Side-chain requirements for a minibinder against a Frankiaceae antibiotic biosynthesis monooxygenase

The binder covers a surface of the Frankiaceae antibiotic biosynthesis monooxygenase where helices rich in charged side chains lie beside a largely nonpolar patch of strands. It is a 68-residue minibinder and meets this surface mainly through its second and third helices.

Target sequence: MARSEYDTEMTEGPGTGPPAADLPFRVMLTMHVHPGREEEFEQTWLRIGDGVTGHPANLGQWLVRSADEPSTYYIVSDWVNERLFREFESTPGHLEHRKILHPLRARGSMATGALLAFLPGAASADPAAAPAGVLVETSAARPVRTSVGAG

Starting binder sequence: MLTPFEEYLVKVRDAVREAKKQGKANPFLFDDLAYEALKEFGDESYARAYRFAHRYFLHDKDGKLDFR

Structure prediction before any mutation:
Amino acid sequence: MARSEYDTEMTEGPGTGPPAADLPFRVMLTMHVHPGREEEFEQTWLRIGDGVTGHPANLGQWLVRSADEPSTYYIVSDWVNERLFREFESTPGHLEHRKILHPLRARGSMATGALLAFLPGAASADPAAAPAGVLVETSAARPVRTSVGAG
Amino acid sequence: MLTPFEEYLVKVRDAVREAKKQGKANPFLFDDLAYEALKEFGDESYARAYRFAHRYFLHDKDGKLDFR
């Protein structure tokens, strides 16, 4: 179906939110670490984590120890968008990071998706109560510091 | 005539293809395949095997294998 300049306007449908390709992109890993190597894994991950957070497209990452399964961790990392994450995946720094962690884990899996929204909870819902610099957004834009503007 | 490393990369493509049909291709598969290459062919082969698997997964290459 060929598109003309003004047909673009007429093809807009309901729910025309930003394309998924432009949204922040969340990567969620499950890693099953070899029993007995948990402390080594945690310390190694912390030591080499700048191989991930040093990338200009990385918005941050978390290490989560599973409350449900032994020797199991969830790693959550956020990225400016999917394209930049996929480019990061093959960078030399990332590949070195993977090589170092490989002997420590038995298996793993990955889930990914677009970050659609953040709704602050009661413990952080009031922007005036949030610590300065806390990120409150649904995109890769810089943090909004509403409490600072009152100066 | 394929080199031994190139023969391994054919196996990498086949593994990624099968995993993709099952909806299971992910970076841990690529990492496992690349680490096996490292053990067999030396340190330089890790990055090459990983990038080969990753590129094949992302771009669903049709036609000829590209061992570059």
């Amino acid at each position: 179906m060929a598109r003309s300049e003004y047909d673009t306007e007429m093809t807009e449908g309901p729910g025309t939110g930003p394309p998924a390709a432009d949204l922040p992109f969340r990567v969620m890993l499950t890693m099953h670490v070899h029993p007995g190597r948990e402390e080594e894994f945690e310390q190694t991950w912390l030591r080499i984590g700048d191989g991930v957070t040093g990338h200009p497209a990385n918005l941050g990452q978390w290490l989560v120890r599973s409350a449900d399964e032994p020797s199991t961790y969830y790693i959550v990392s956020d990225w400016v968008n999917e394209r930049l994450f996929r480019e990061f995946e093959s960078t030399p720094g990332h590949l070195e990071h993977r090589k170092i962690l490989h002997p420590l884990r038995a298996r793993g899996s990955m889930a990914t998706g677009a970050l659609l929204a953040f709704l602050p909870g009661a413990a952080s819902a009031d922007p005036a109560a949030a610590p300065a610099g806390v990120l409150v957004e649904t995109s890769a834009a810089r943090p909004v510091r509403t409490s600072v503007g009152a100066g | 005539m394929l080199t031994p490393f190139e023969e391994y990369l054919v196996k990498v493509r086949d593994a990624v293809r099968e995993a993709k049909k099952q909806g299971k291709a992910n970076p841990f598969l690529f990492d496992d395949l690349a680490y096996e290459a490292l053990k067999e062919f030396g340190d330089e082969s890790y990055a090459r095997a990983y990038r080969f698997a990753h590129r094949y997964f992302l771009h669903d290459k049709d036609g000829k294998l590209d061992f570059r």

All structures and outcomes described here are computed, not measured. Each round applies substitutions to the template, meaning the best design so far, and is judged against it. Substitutions always refer to the binder.

(1) Binding with Y50Q and L58K is predicted to worsen sharply. In the template's third helix, Y50 rests against target L95 and R98 and hydrogen-bonds to the latter, while binder L58 lies against target R86. The variant cannot be placed reliably. Losing the ring and bringing a lysine near an arginine are both plausible causes.

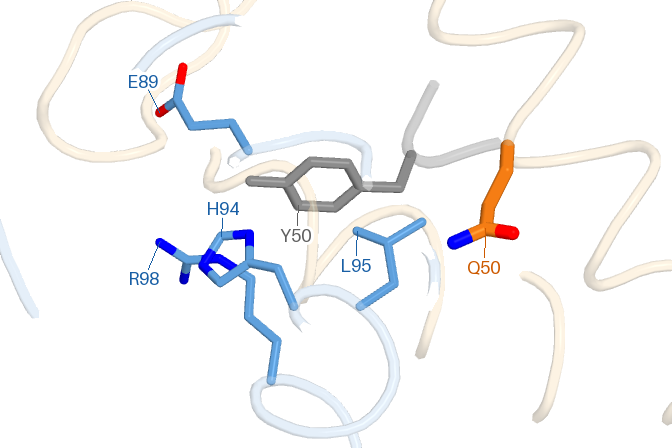
Y50Q near target E89, L95 and R98, with the old side chain in gray, the new in orange and target residues in blue. Only one of the repeated predictions is pictured each time, with dashes for its possible hydrogen bonds; the discussion ignores those that don't recur across predictions.

(2) In silico, the affinity of the D32Y, Y50W variant falls far below the template's. Binder D32, in the second helix, normally forms a salt bridge with target R105, which tyrosine cannot reproduce, and tryptophan may be too bulky at position 50. No dependable complex emerges to distinguish these possibilities.

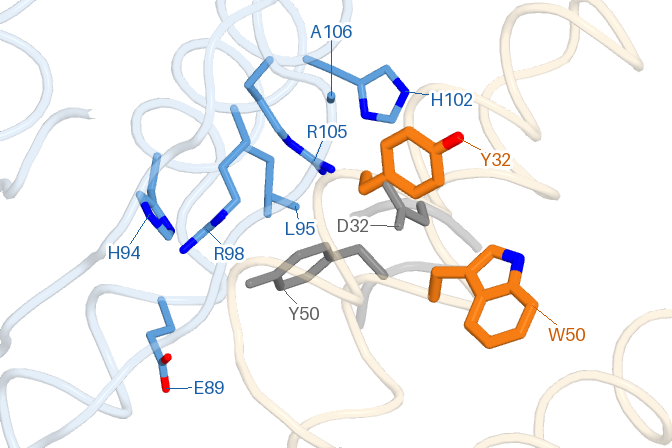
D32Y and Y50W with target L95, R98, H102 and R105.

(3) Consider D31S, L38P, Y46V and Y50W: predicted affinity is greatly lowered. Binder D31 originally engages target R98, H102 and R105, while binder L38 and Y46 both touch target K99. The variant's position is uncertain, but shorter side chains probably forfeit contacts, and proline may distort the second helix.

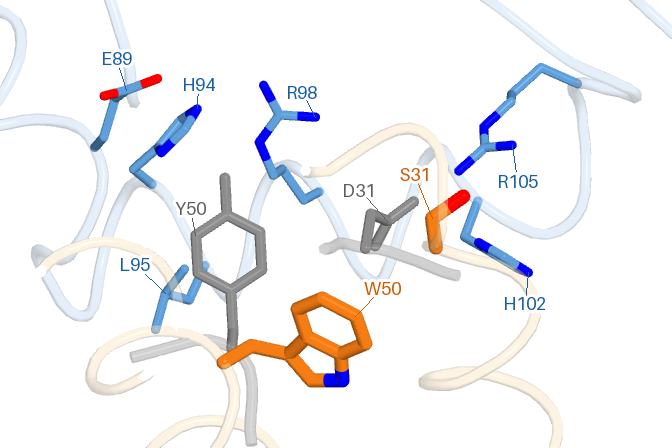
Y50W and D31S beside target L95, R98, H102 and R105.

(4) The combined P27A and L58W change helps modelled binding. In the second helix, A27 keeps proline's contact with target M110 but not with R98, and binder F28 now reaches M110 too. W58 lies against target R86 as leucine did, perhaps offering the arginine a broader face. Neither substitution can be credited alone, and both enter the template.

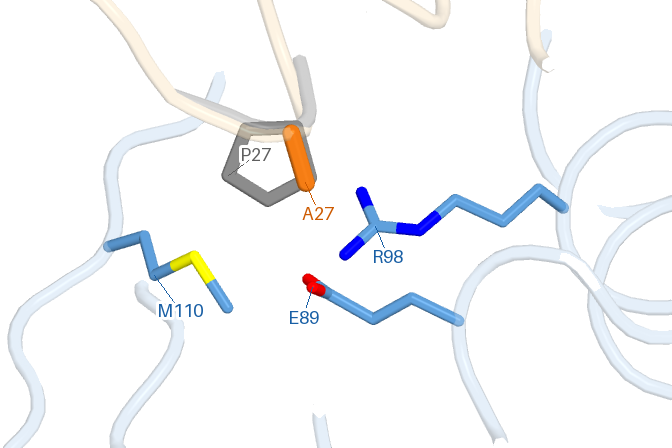
P27A with target E89, R98 and M110.

(5) The variant carrying F28L and D43I shows a large loss in computed affinity. Binder F28 normally nestles among target L29, M31, R105 and G108 to M110, and D43 in the binder's third helix pairs with target K99. No convincing arrangement is found, possibly because packing and charge pairing are weakened together.

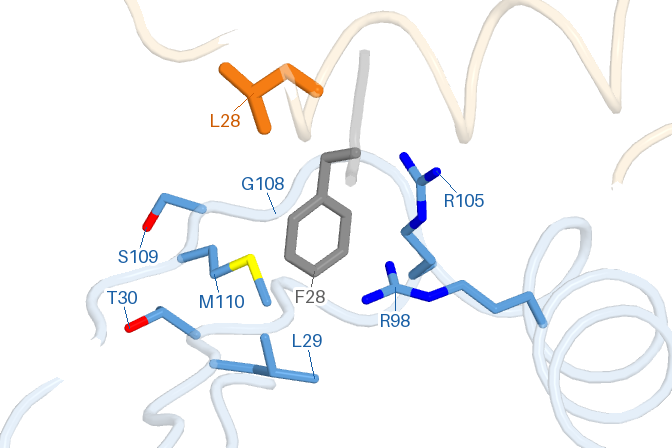
F28L among target L29, R105, G108, S109 and M110.

(6) Against the target, the N26D, A47R form is predicted to perform about on a par with the template. Binder loop residue D26 adds a hydrogen bond to the backbone of target M110, and R47 meets target P92 where alanine only grazed L95. Binder D31 loses contact with target R98. The new contacts bring no clear advantage, and the template is unchanged.

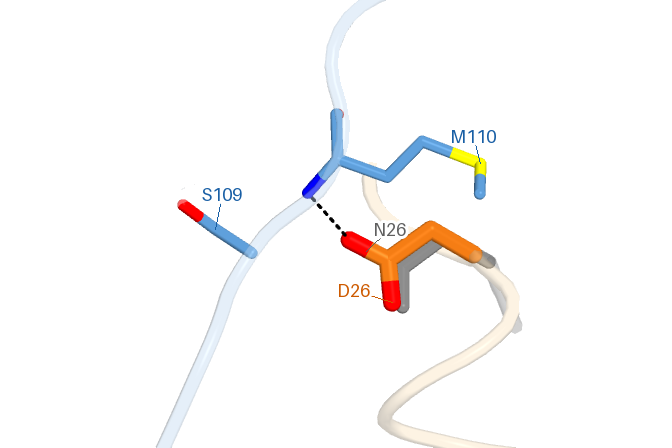
N26D beside target S109 and M110.

(7) Binding with K11E, N26D, L38M and F57M is expected to improve. D26 again bonds to the backbone of target M110, and M38 takes over leucine's contact with target K99. Binder H54 gains packing against target R86, while binder D31 leaves target R98. Positions 11 and 57 make no lasting target contact before or after, so any effect of theirs is probably indirect. All four substitutions are carried forward, their separate contributions unresolved.

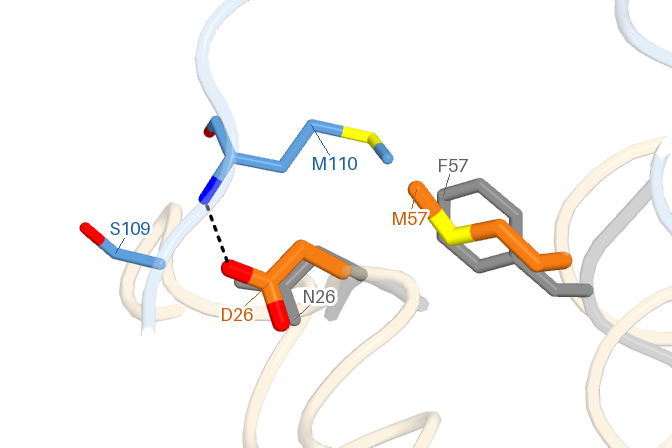
N26D and F57M, shown with target S109 and M110.

(8) In silico, affinity with D31E, M38K, H54F and W58T declines steeply, and the binder has no well-defined placement. Phenylalanine cannot supply the side-chain hydrogen bonding of H54, which links to target E89 and the R86 backbone. K38 would also bring a positive charge near target K99, though any of the four substitutions could contribute.

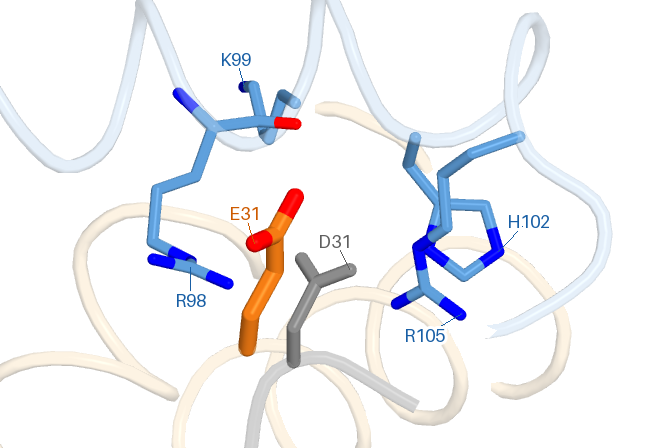
D31E near target R98, K99, H102 and R105.

(9) Consider D26Q with F28L. Relative to the template, predicted affinity is lowered. Q26 loses the backbone hydrogen bond and only brushes target M110. L28 retains target L29, G108 and S109 but no longer reaches M31, R105 or M110, suggesting that leucine underfills this site.

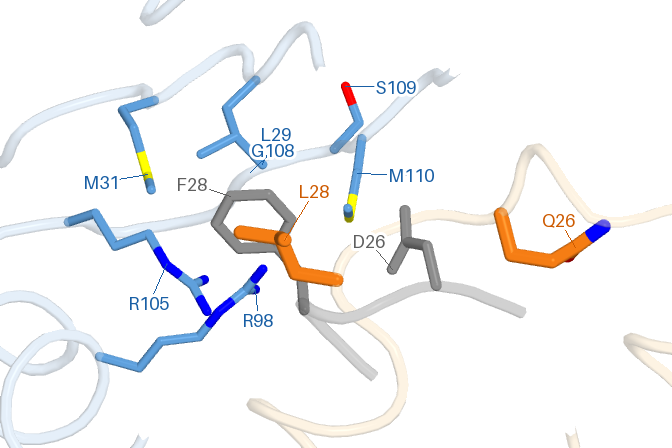
F28L and D26Q with target L29, M31, R105 and M110.

(10) The paired D32Y and Y35D change severely hurts modelled binding. It removes the acid that pairs with target R105 and the ring that lies against target H102. No trustworthy complex results, so an acid one helical turn along apparently cannot make up for these losses.

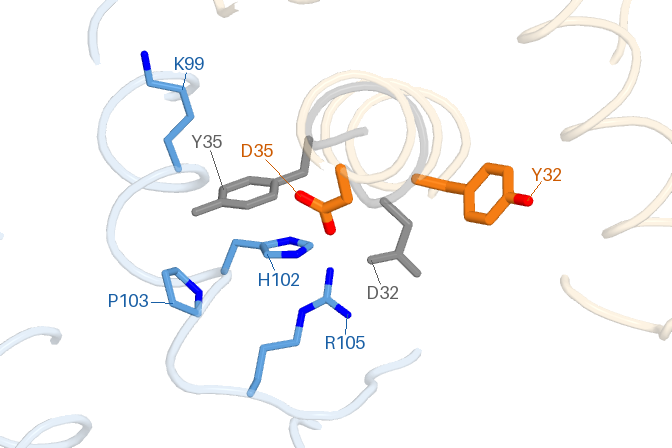
Y35D and D32Y beside target K99, H102, P103 and R105.

(11) The variant carrying F28W and R51H shows a large loss in predicted affinity. W28 keeps all of phenylalanine's partners and adds a hydrogen bond to the backbone of target S109. In the third helix, H51 preserves arginine's bond to the backbone of target S90 and its contact with L95. The contacts do not explain the loss.

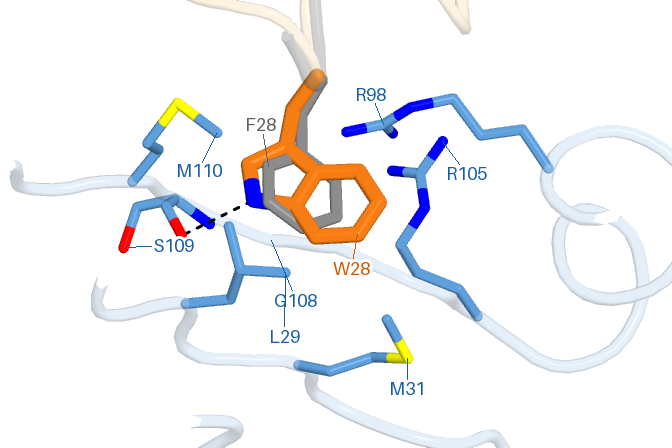
F28W among target L29, M31, R105, S109 and M110.

(12) Against the target, the A27Y, D43V form is computed to perform far worse than the template, and its position is unresolved. Tyrosine may crowd the spot where alanine meets target M110. Valine, like isoleucine in round 5, cannot form the salt bridge to target K99.

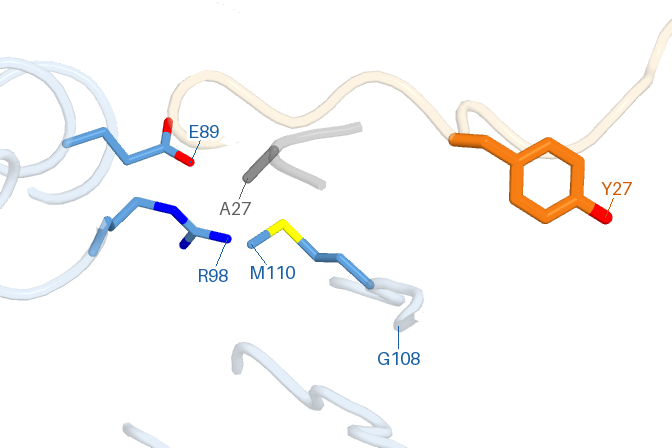
A27Y near target E89, R98, G108 and M110.

(13) Binding with Y46F and W58I is predicted to worsen greatly. F46 still touches target L95 and K99 and adds R98, and I58 still meets target R86. Binder D31 even gains a salt bridge to target R98, although binder A27 loses target M110. The missing hydroxyl or the smaller side chain at 58 may matter, but the contacts give no clear account.

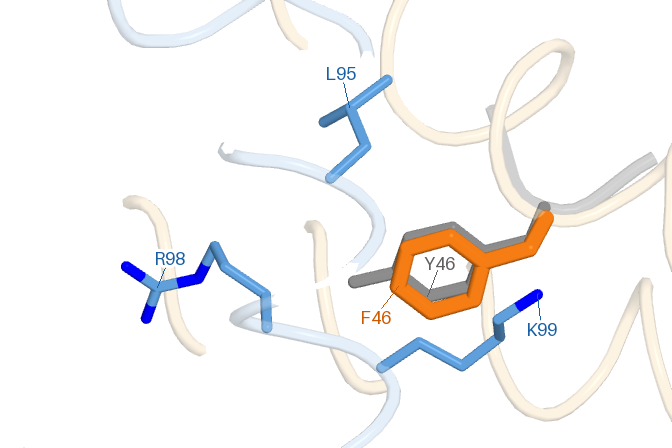
Y46F with target L95, R98 and K99.

(14) In silico, the affinity of the A27G, F28Y, H54A, W58R variant drops far below the template's. G27 trades contact with target M110 for a backbone hydrogen bond to target R98, and Y28 keeps phenylalanine's neighbours. A54 gives up target R86 and E89, and R58 finds no stable partner. Release of this end of the third helix is a likely contributor.

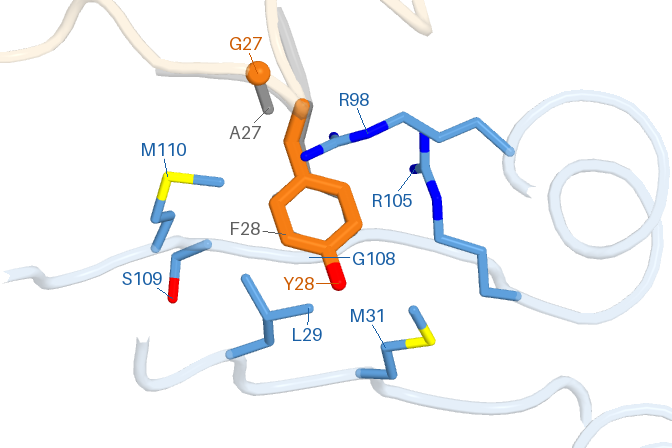
F28Y and A27G with target L29, M31, R98 and M110.

(15) Consider F52V with W58L: modelled affinity is lowered. Position 52 has no persistent target contact in either form. L58 only skims target R86, which binder H54 also lets go, and binder A27 parts from target M110. Together with round 4, this suggests that tryptophan is useful at 58, although F52V could act through the binder's fold.

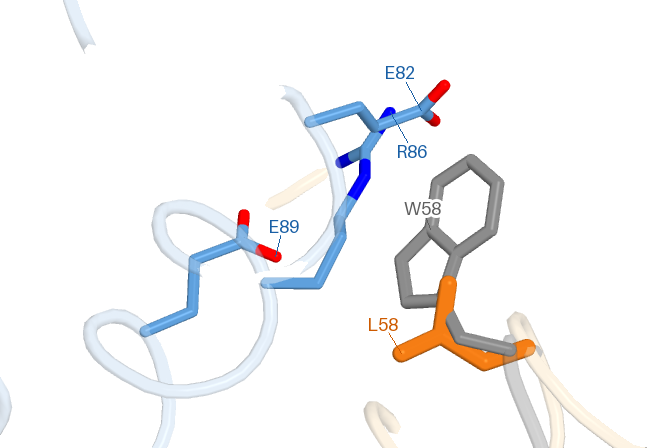
W58L beside target E82, R86 and E89.

(16) The Y35L and M38Y change is expected to hurt binding badly. L35 stays against target H102, but Y38 loses methionine's contact with target K99. The salt bridge from binder D43 to that lysine disappears, and the hydrogen bond to target H102 passes from binder D31 to D32. The weakened hold on K99 may account for part of the decline.

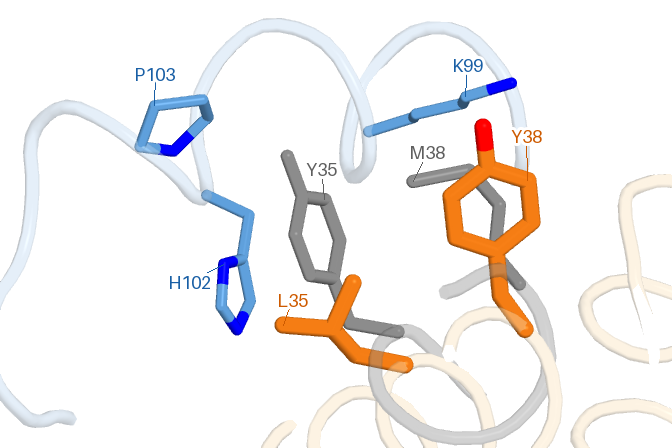
Y35L and M38Y near target K99, H102 and P103.

(17) The variant carrying F28Y and D32R shows a large loss in computed affinity. Y28 touches the same residues as phenylalanine, whereas R32 loses the salt bridge to target R105 and scarcely reaches target H102. Charge reversal is the more evident explanation, but a cost from the added hydroxyl cannot be excluded.

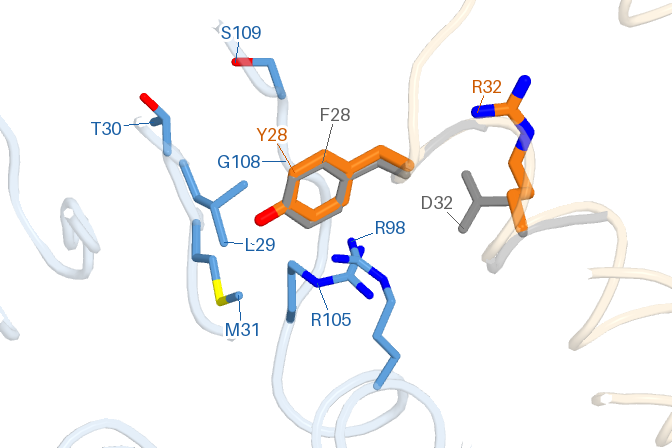
F28Y and D32R with target L29, M31, R105 and S109.

The best design overall is the template from round 7, carrying K11E, N26D, P27A, L38M, F57M and L58W. Its interface is modelled with confidence, and its predicted binding is far better than that of the starting design.

Final binder sequence: MLTPFEEYLVEVRDAVREAKKQGKADAFLFDDLAYEAMKEFGDESYARAYRFAHRYMWHDKDGKLDFR

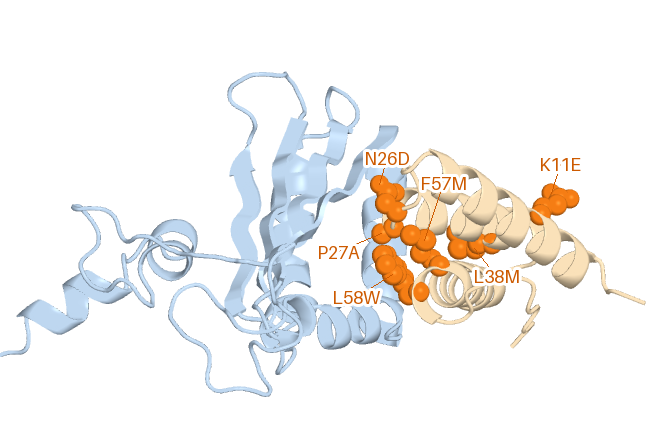
The final complex, with the target in pale blue, the binder in pale orange and side chains that differ from the start as orange spheres.

Because every round combines substitutions, preferences at single positions remain inferences. At the target's strands, the predictions favor phenylalanine at binder position 28, with a small alanine at 27 and an aspartate at 26 that bonds to the backbone of target M110. For the target's basic residues they favor acids, with binder D31 and D32 facing target R105 and binder D43 facing target K99.

Along the target's helices, the favored binder places Y35 against target H102, a flexible nonpolar M38 against target K99, and Y46 and Y50 around target L95. Binder R51 and H54 supply hydrogen bonds to target S90, E89 and R86, and a broad tryptophan at 58 covers that arginine. The predictions argue against combinations that remove the acids, replace F28 or Y50, put bulky rings at 27 or 38, or shrink position 58. They also caution that preserving or adding contacts does not ensure a better design.